Designing a minibinder against maltose-6'-phosphate glucosidase

The target was maltose-6'-phosphate glucosidase from Klebsiella pneumoniae, and the chain we see here may be a single domain of it. The site spanned helices, strands and loops, with aromatic and aliphatic side chains set among charged ones.

The target sequence: MKLTVLGGGGVRSAFLAKSLAYNAHRIGLTEVVFLDNSADNLAIFGEIARYVFNTIRPDIQFSTTTDPVAALQDANYIITTLRVGGDESRIRDERIALEHNTLGQETTGAGGFAMAMRSIPAILRYCRLIEEHAAEDAILFNFTNPSGLVTEAIIKSGFKRRVYGICDAPPS

The starting minibinder, 82 residues long: VDDDDAGLSPPQLLLKVLAQIDRIHARMYGGNSPPVRSLNAYVRFMIARAARADDDDDDDDEDDEAERARLRRRVLRAFGLI

A model of the two together, with the target as the first chain:
């Protein structure tokens, strides 16, 4: 199974890589691709992710790319973790949020709406590419905040693949 | 492997993994946990290095690569990988 991460150049991607590597055999992963529009952020976070996979699951083919068509080609699972803005701005914002503990929990209201207004157009462009290039039975997992608003926008856009948001997760 | 996860399909397991990462991120948002501190230090160094890349001065790059490797090892230790 091929899994593609859209927005793989962020702080969450390092933690995602660790969790994916530990669960890879049960998910059936053979290939993982991190896509980001910034080669610099992929060099930072993709390097950490590569060490994670090489240590835990060296049998998985891990790669990074800035080419969304190559990233999505025949992908079985797609995760969106996008944050629209400059790459330097995104790194700084994620660090600030980690220090203040509020970004992922307070994505409703005016702040959540402004973030959704920036993220939704990018996500919908990726939805078109997923329908064109990903596996016919591909599943999209939306991790892009605000999760509820972004997931609803995907559904209402008429997206033709299965999509789940974080709120759909089974109880732990 | 968590025994409570034994009945989950691959898509359900992946969704549970993503929800767990979101909860971990929320708990670590104080910025002082070893994994968060190590990532922030590495990220700050890499941003500052990228800002200097316009110089093309290779001698400074040797010291920068040593510091990059040190900070990367610190991240890997904080993640429990070495």
């Amino acid at each position: 199974m091929k899994l593609t991460v859209l927005g793989g150049g962020g702080v969450r991607s390092a933690f995602l890589a660790k969790s994916l590597a530990y669960n890879a055999h049960r998910i059936g992963l053979t290939e993982v691709v991190f896509l980001d529009n910034s080669a610099d952020n992929l060099a930072i976070f993709g390097e950490i992710a590569r060490y994670v996979f090489n240590t835990i699951r060296p049998d998985i083919q891990f790669s990074t790319t800035t080419d969304p068509v190559a990233a999505l080609q025949d992908a079985n699972y797609i995760i969106t973790t996008l944050r629209v803005g400059g790459d330097e701005s995104r790194i700084r914002d994620e660090r600030i949020a980690l220090e203040h503990n509020t970004l992922g929990q307070e994505t409703t209201g005016a702040g959540g709406f402004a973030m959704a207004m920036r993220s939704i157009p990018a996500i919908l462009r990726y939805c078109r590419l997923i329908e064109e290039h990903a596996a016919e039975d591909a599943i999209l997992f939306n991790f892009t905040n605000p999760s509820g608003l972004v997931t609803e926008a995907i559904i209402k856009s008429g997206f033709k693949r299965r999509v789940y948001g974080i709120c759909d997760a089974p109880p732990s | 492997v968590d025994d409570d996860d034994a009945g989950l399909s691959p898509p359900q397991l992946l969704l549970k993994v993503l929800a767990q990462i979101d909860r971990i991120h929320a708990r670590m948002y104080g910025g002082n946990s070893p994994p968060v501190r190590s990532l922030n230090a590495y990220v700050r160094f890499m941003i500052a290095r990228a800002a200097r890349a316009d110089d093309d001065d290779d001698d400074d790059d040797e010291d920068d690569e040593a510091e990059r490797a040190r900070l990367r090892r610190r991240v890997l230790r904080a993640f429990g990988l070495i």

All structures were modelled, and every effect on binding was estimated from them without an experimental test. Each mutant was built from the best design so far, the baseline, and compared with it.

The first mutant swapped D to E at position 2, in a binder loop, and F to Y at position 79, in helix 3. The starting design could not be placed reliably on the target, so neither old residue had known partners. Predicted affinity was essentially unchanged. Placement stayed uncertain after these conservative swaps, and both were dropped.

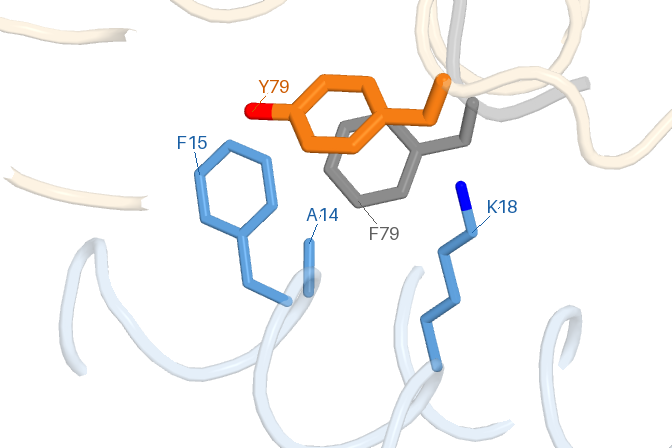
F to Y at position 79, with the old side chain gray, the new one orange, and target residues A14, F15 and K18 blue. These views use one predicted model apiece and draw its polar contacts as dashes; only those that persist from model to model count as bonds in the text.

Next came V to W at position 1, in the opening loop, and D to I at position 22, in helix 1, again with no contacts to go on. Predicted affinity hardly moved. The added nonpolar surface brought no defined binding mode, and the baseline stood.

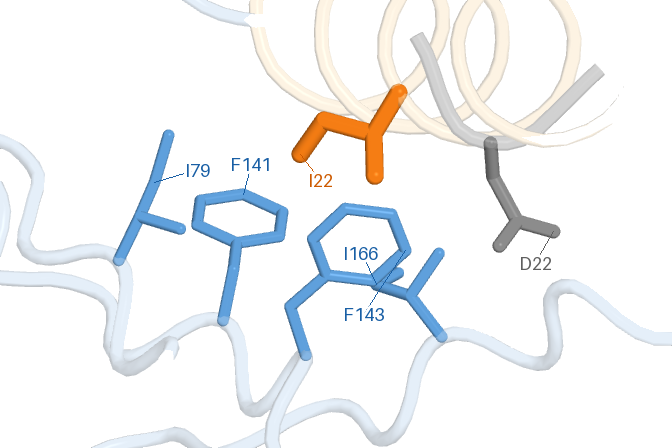
D to I at position 22, with the old binder laid onto the new pose, near target I79, F141, F143 and I166.

The third mutant changed H to N at position 25, in helix 1, and R to N at position 68, in helix 3. It left predicted affinity about the same. With two neutral amides in place, the binder still had no dependable orientation.

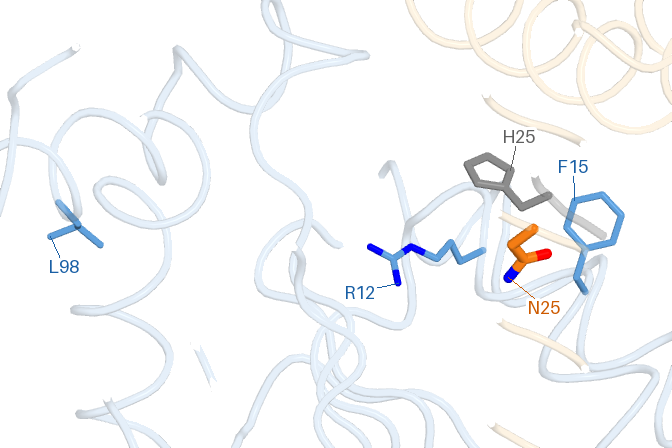
H to N at position 25, shown with target R12, F15 and L98.

A to M at position 6, in the opening loop, was paired with R to E at position 72, in helix 3. Predicted affinity stayed level. A longer nonpolar side chain and a reversed charge left the interface unresolved.

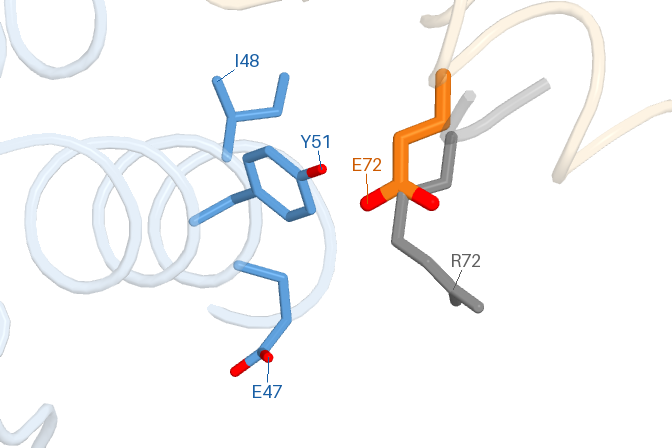
R to E at position 72, beside target E47, I48 and Y51.

Helix 1 then took two swaps, K to S at position 16 and L to M at position 18. There was no real change in predicted affinity, and the model remained too uncertain to assign contacts.

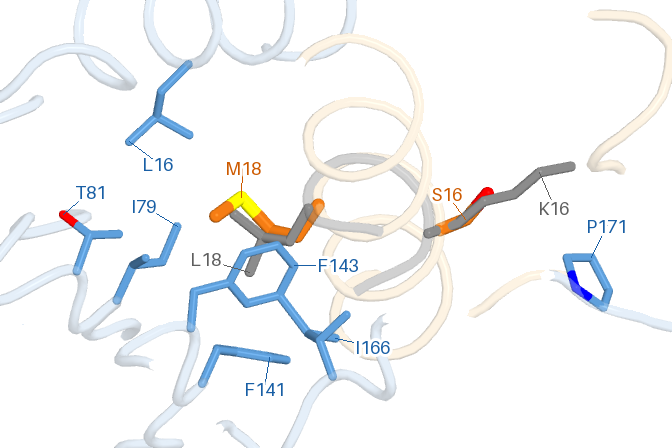
L to M at position 18 and K to S at position 16, with target residues including I79, F141, F143 and P171.

The sixth mutant combined M to D at position 46, in helix 2, with L to A at position 81, in the closing loop. Predicted affinity was much as before. Without a settled interface, removing these hydrophobic side chains said little about their value, and the starting design remained the baseline.

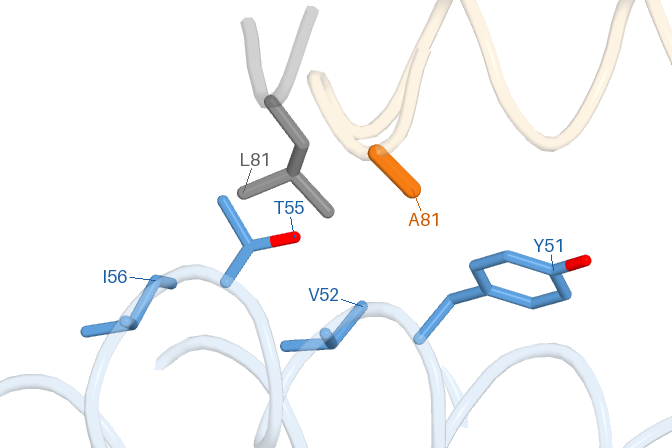
L to A at position 81, near target Y51, V52, T55 and I56.

Then came I to M at position 21, in helix 1, and D to A at position 54, in helix 2, where neither old residue had assignable contacts. Predicted affinity was far higher, and both swaps entered the baseline. The binder now had a defined position, with M21 nestled against target F15, L16 and S19, while A54 made no lasting contact. Flexible, unbranched methionine may have fitted this largely nonpolar patch better than branched isoleucine. Alanine could also have steadied helix 2, so the credit could not be divided.

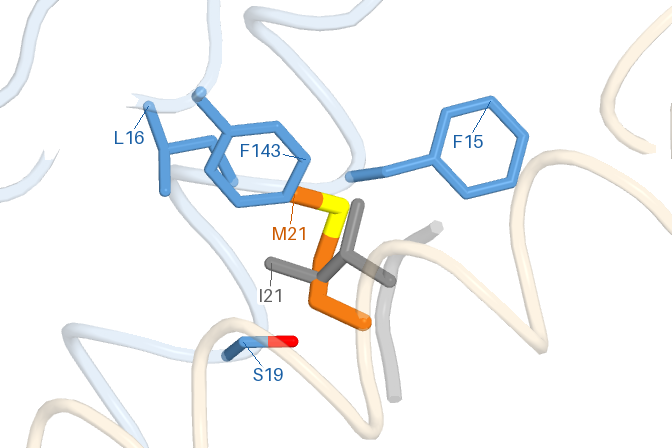
I to M at position 21, among target F15, L16, S19 and F143.

The next mutant swapped H to A at position 25 and A to R at position 26, both in helix 1. The histidine had rested on target R12 and F15, and the alanine had no regular partner. Predicted affinity came out higher, and the pair was kept. The binder's A25 still touched target F15, and its Y29 gained a hydrogen bond to the backbone of target V11. Perhaps the smaller residue let the helix settle. The new arginine sat close to target R12, a like charge, so that encounter did not explain the gain.

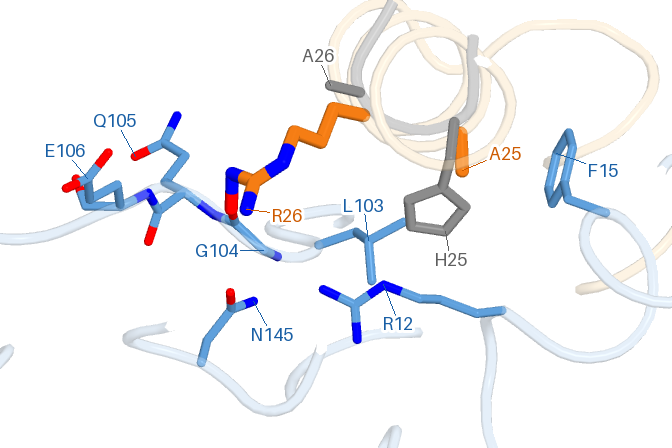
H to A at position 25 and A to R at position 26, with target residues including R12, F15, L103 and E106.

R to L at position 72 followed, together with L to I at position 81. The arginine had formed a salt bridge with target E47 and a hydrogen bond to Y51, while the leucine had leaned on target K18, Y22, V52 and I56. This mutant had higher predicted affinity and became the baseline. L72 lay against target Y51, and I81 traded target Y22 for T55, keeping its other partners. Binder L39 and V75 lost touch with target A14 and I48, respectively. Nonpolar packing along this target helix plausibly outweighed the lost contacts, though neither swap was tried alone.

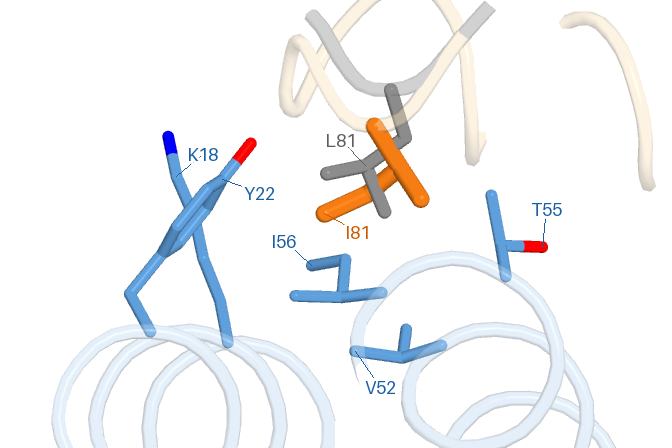
L to I at position 81, with target K18, Y22, V52, T55 and I56.

The tenth mutant carried M to E at position 28, in helix 1, and Y to F at position 42, in helix 2. M28 had covered target F15, and Y42 had met target I44 and I48. Predicted affinity was far lower, so neither was kept. F42 retained those neighbours, but E28 found no stable partner, and binder L15 came away from target D168, A169 and P170. A charge probably suited the aromatic patch poorly, although the missing tyrosine hydroxyl may also have mattered.

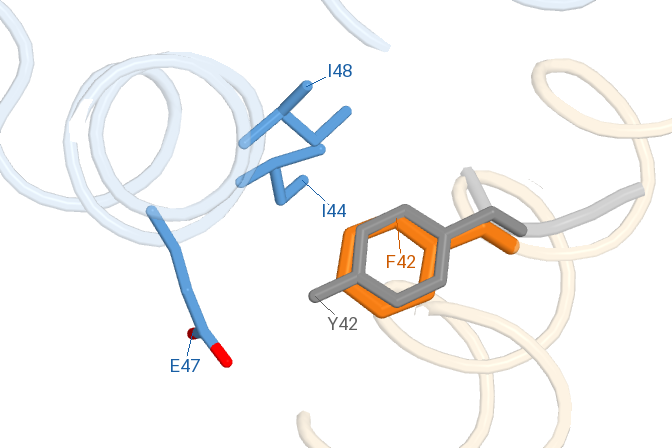
Y to F at position 42, beside target I44, E47 and I48.

Next were I to R at position 47, in helix 2, and D to G at position 56, in a loop. I47 had pressed against target I91 and R92, whereas D56 had no consistent contact. The result was a much lower predicted affinity, and the baseline held. The binder shifted, with R47 now touching target I44 and hydrogen bonding to N41. Binder D5 lost its salt bridge to target R26, and binder L15 lost target D168. A long, positive side chain may have been unwelcome beside the target's own arginine.

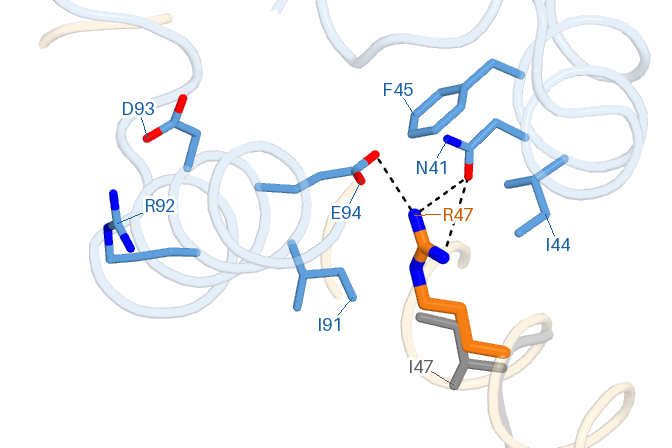
I to R at position 47, with target residues including N41, I44, I91 and R92.

I to R at position 47 appeared again, now with R to E at position 74, in helix 3. Unlike I47, with its target partners I91 and R92, R74 had not steadily engaged the target. Once more predicted affinity was far lower, and the mutant was discarded. The binder moved, and R47 again reached target N41 and I44, this time near the like charge of target R90. The repetition cast suspicion on the shared swap without isolating it.

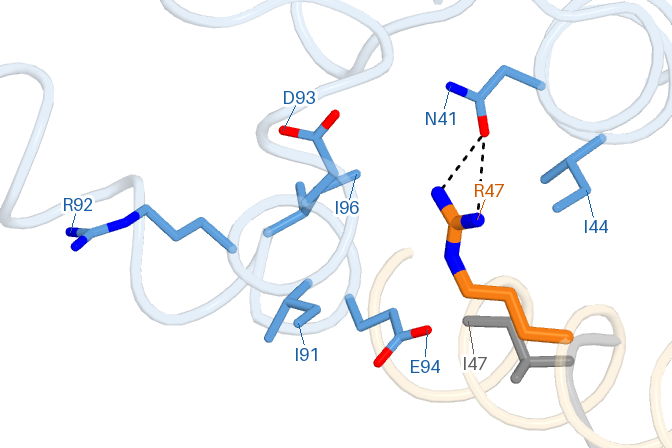
I to R at position 47, with target residues including N41, I44, R92 and I96.

The thirteenth mutant swapped Y to Q at position 29, in helix 1, and V to M at position 36, in helix 2. Besides its hydrogen bond, Y29 had contacted target V11, F15, H100 and L103, while V36 had only grazed target F15 and H100. Predicted affinity was about the same, leaving the baseline in place. Q29 hydrogen bonded to target R12 and touched G104, and M36 reached target V11 and F15, possibly making up for the lost ring.

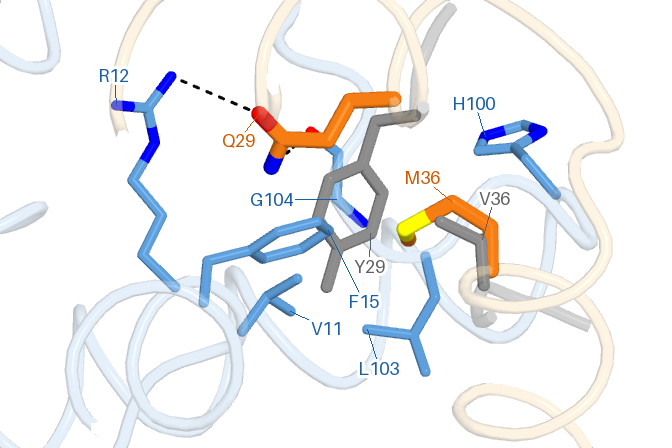
Y to Q at position 29 and V to M at position 36, with target residues including V11, R12, F15 and G104.

Y to Q at position 29 removed the same ring again, alongside R to K at position 68, where the arginine had just brushed target E47 and Y51. Predicted affinity held roughly steady, and neither swap was adopted. Here Q29 had no persistent contact, but K68 formed a salt bridge with target E47, and binder Y42, L76 and F79 gained contacts. Either the tyrosine mattered less than it appeared to, or both mutants compensated for its loss.

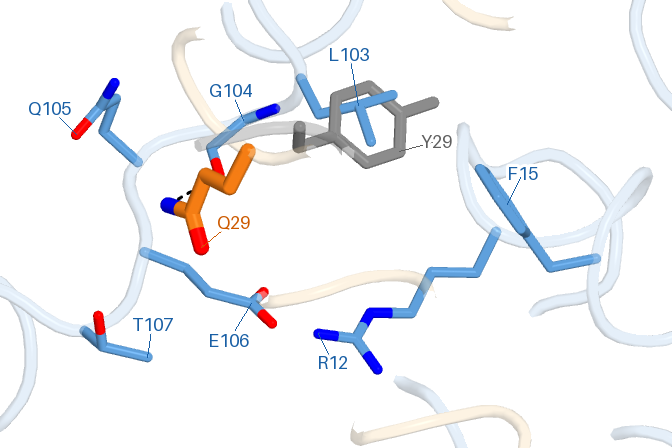
Y to Q at position 29, with target residues including R12, F15, L103 and G104.

Another mutant joined Y to F at position 42 with A to E at position 69, in helix 3. Y42 had sat on target I44 and I48, and A69 had no firm partner. Predicted affinity fell far below the baseline, which stayed. F42 kept its contacts and E69 hydrogen bonded to target Y51, but the binder shifted, separating its D5 and L13 from target R26 and I27. Both mutants lacking this hydroxyl had now fared badly, hinting at a role that the local contacts did not explain.

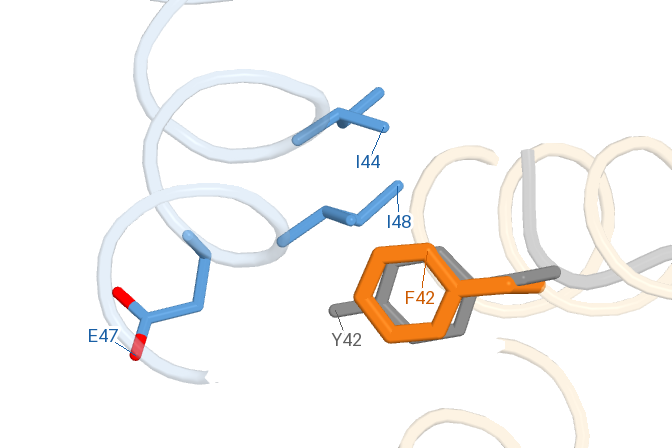
Y to F at position 42, shown against target I44, E47 and I48.

Back in helix 1, the swaps were V to S at position 17 and A to L at position 19. V17 had touched target S19 and N23, and A19 had skimmed target F143, I166 and A169. Predicted affinity was sharply lower, and both were set aside. S17 made a backbone hydrogen bond with target S19, and L19 met target I166, but binder L13 lost target I27, and binder L15 lost target D168 and A169. Leucine's bulk may have wedged the helix outward, or serine may have packed less well than valine.

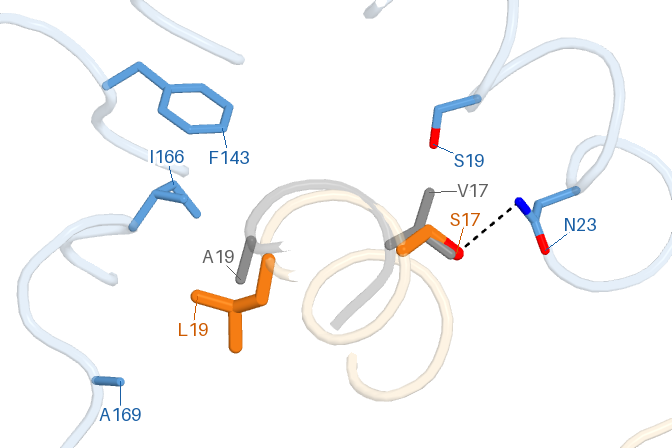
A to L at position 19 and V to S at position 17, with target S19, N23, F143, I166 and A169.

The seventeenth mutant changed L to M at position 39, in helix 2, and F to M at position 79. L39 had contacted target F45, while F79 had lain on target A14 and F15, with a backbone hydrogen bond to K18. It gave a far lower predicted affinity. The methionines preserved those contacts, and M39 added target I48, so the local partners offered no explanation. Binder D5, L13 and A25 lost packing, suggesting that the flexible replacements held the helices less precisely.

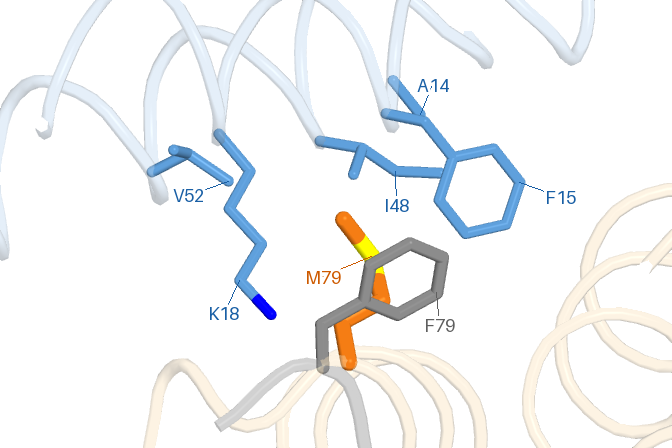
F to M at position 79, among target A14, F15, K18, I48 and V52.

The best design overall was therefore the ninth mutant, carrying M21, A25, R26, A54, L72 and I81. It had a confidently modelled interface and far higher predicted affinity than the start.

Its sequence: VDDDDAGLSPPQLLLKVLAQMDRIARRMYGGNSPPVRSLNAYVRFMIARAARAADDDDDDDEDDEAERARLLRRVLRAFGII

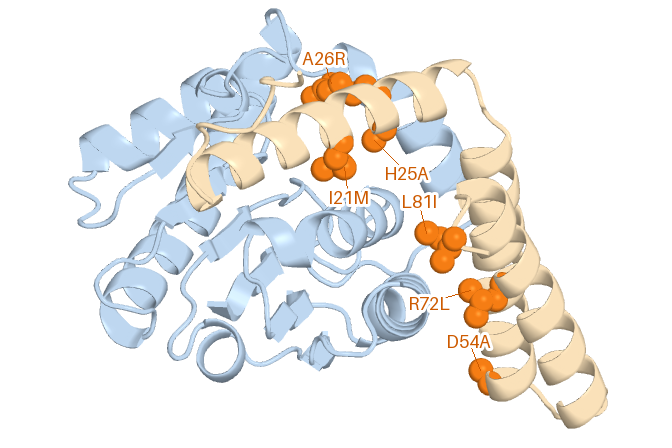
The whole final complex, with the target pale blue, the binder pale orange, and side chains that differ from the start as orange spheres.

So what did this target want from a binder? The predictions favored a broad, mostly nonpolar face. Around target F15 they favored methionine at binder position 21 and a small residue at 25, supported by I24, M28 and an aromatic F79. Binder L14, L15 and L18 covered the strands around target F141, while acidic D5 and D22 paired with target R26 and R12. Along the target helix running through I44 and I56, the favored binder offered tyrosine at 42, leucine at 72 and isoleucine at 81. Isoleucine at 47 met a target loop, and position 29 tolerated glutamine.

The predictions disfavored mutants with a charge at binder position 28 or 47, phenylalanine at 42, serine at 17 with leucine at 19, or methionines at 39 and 79. Because the swaps came in pairs, each single-position preference remained an inference. Several disfavored mutants gained a local hydrogen bond while losing distant contacts, so the broader preference seemed to be for side chains that kept the whole binder seated.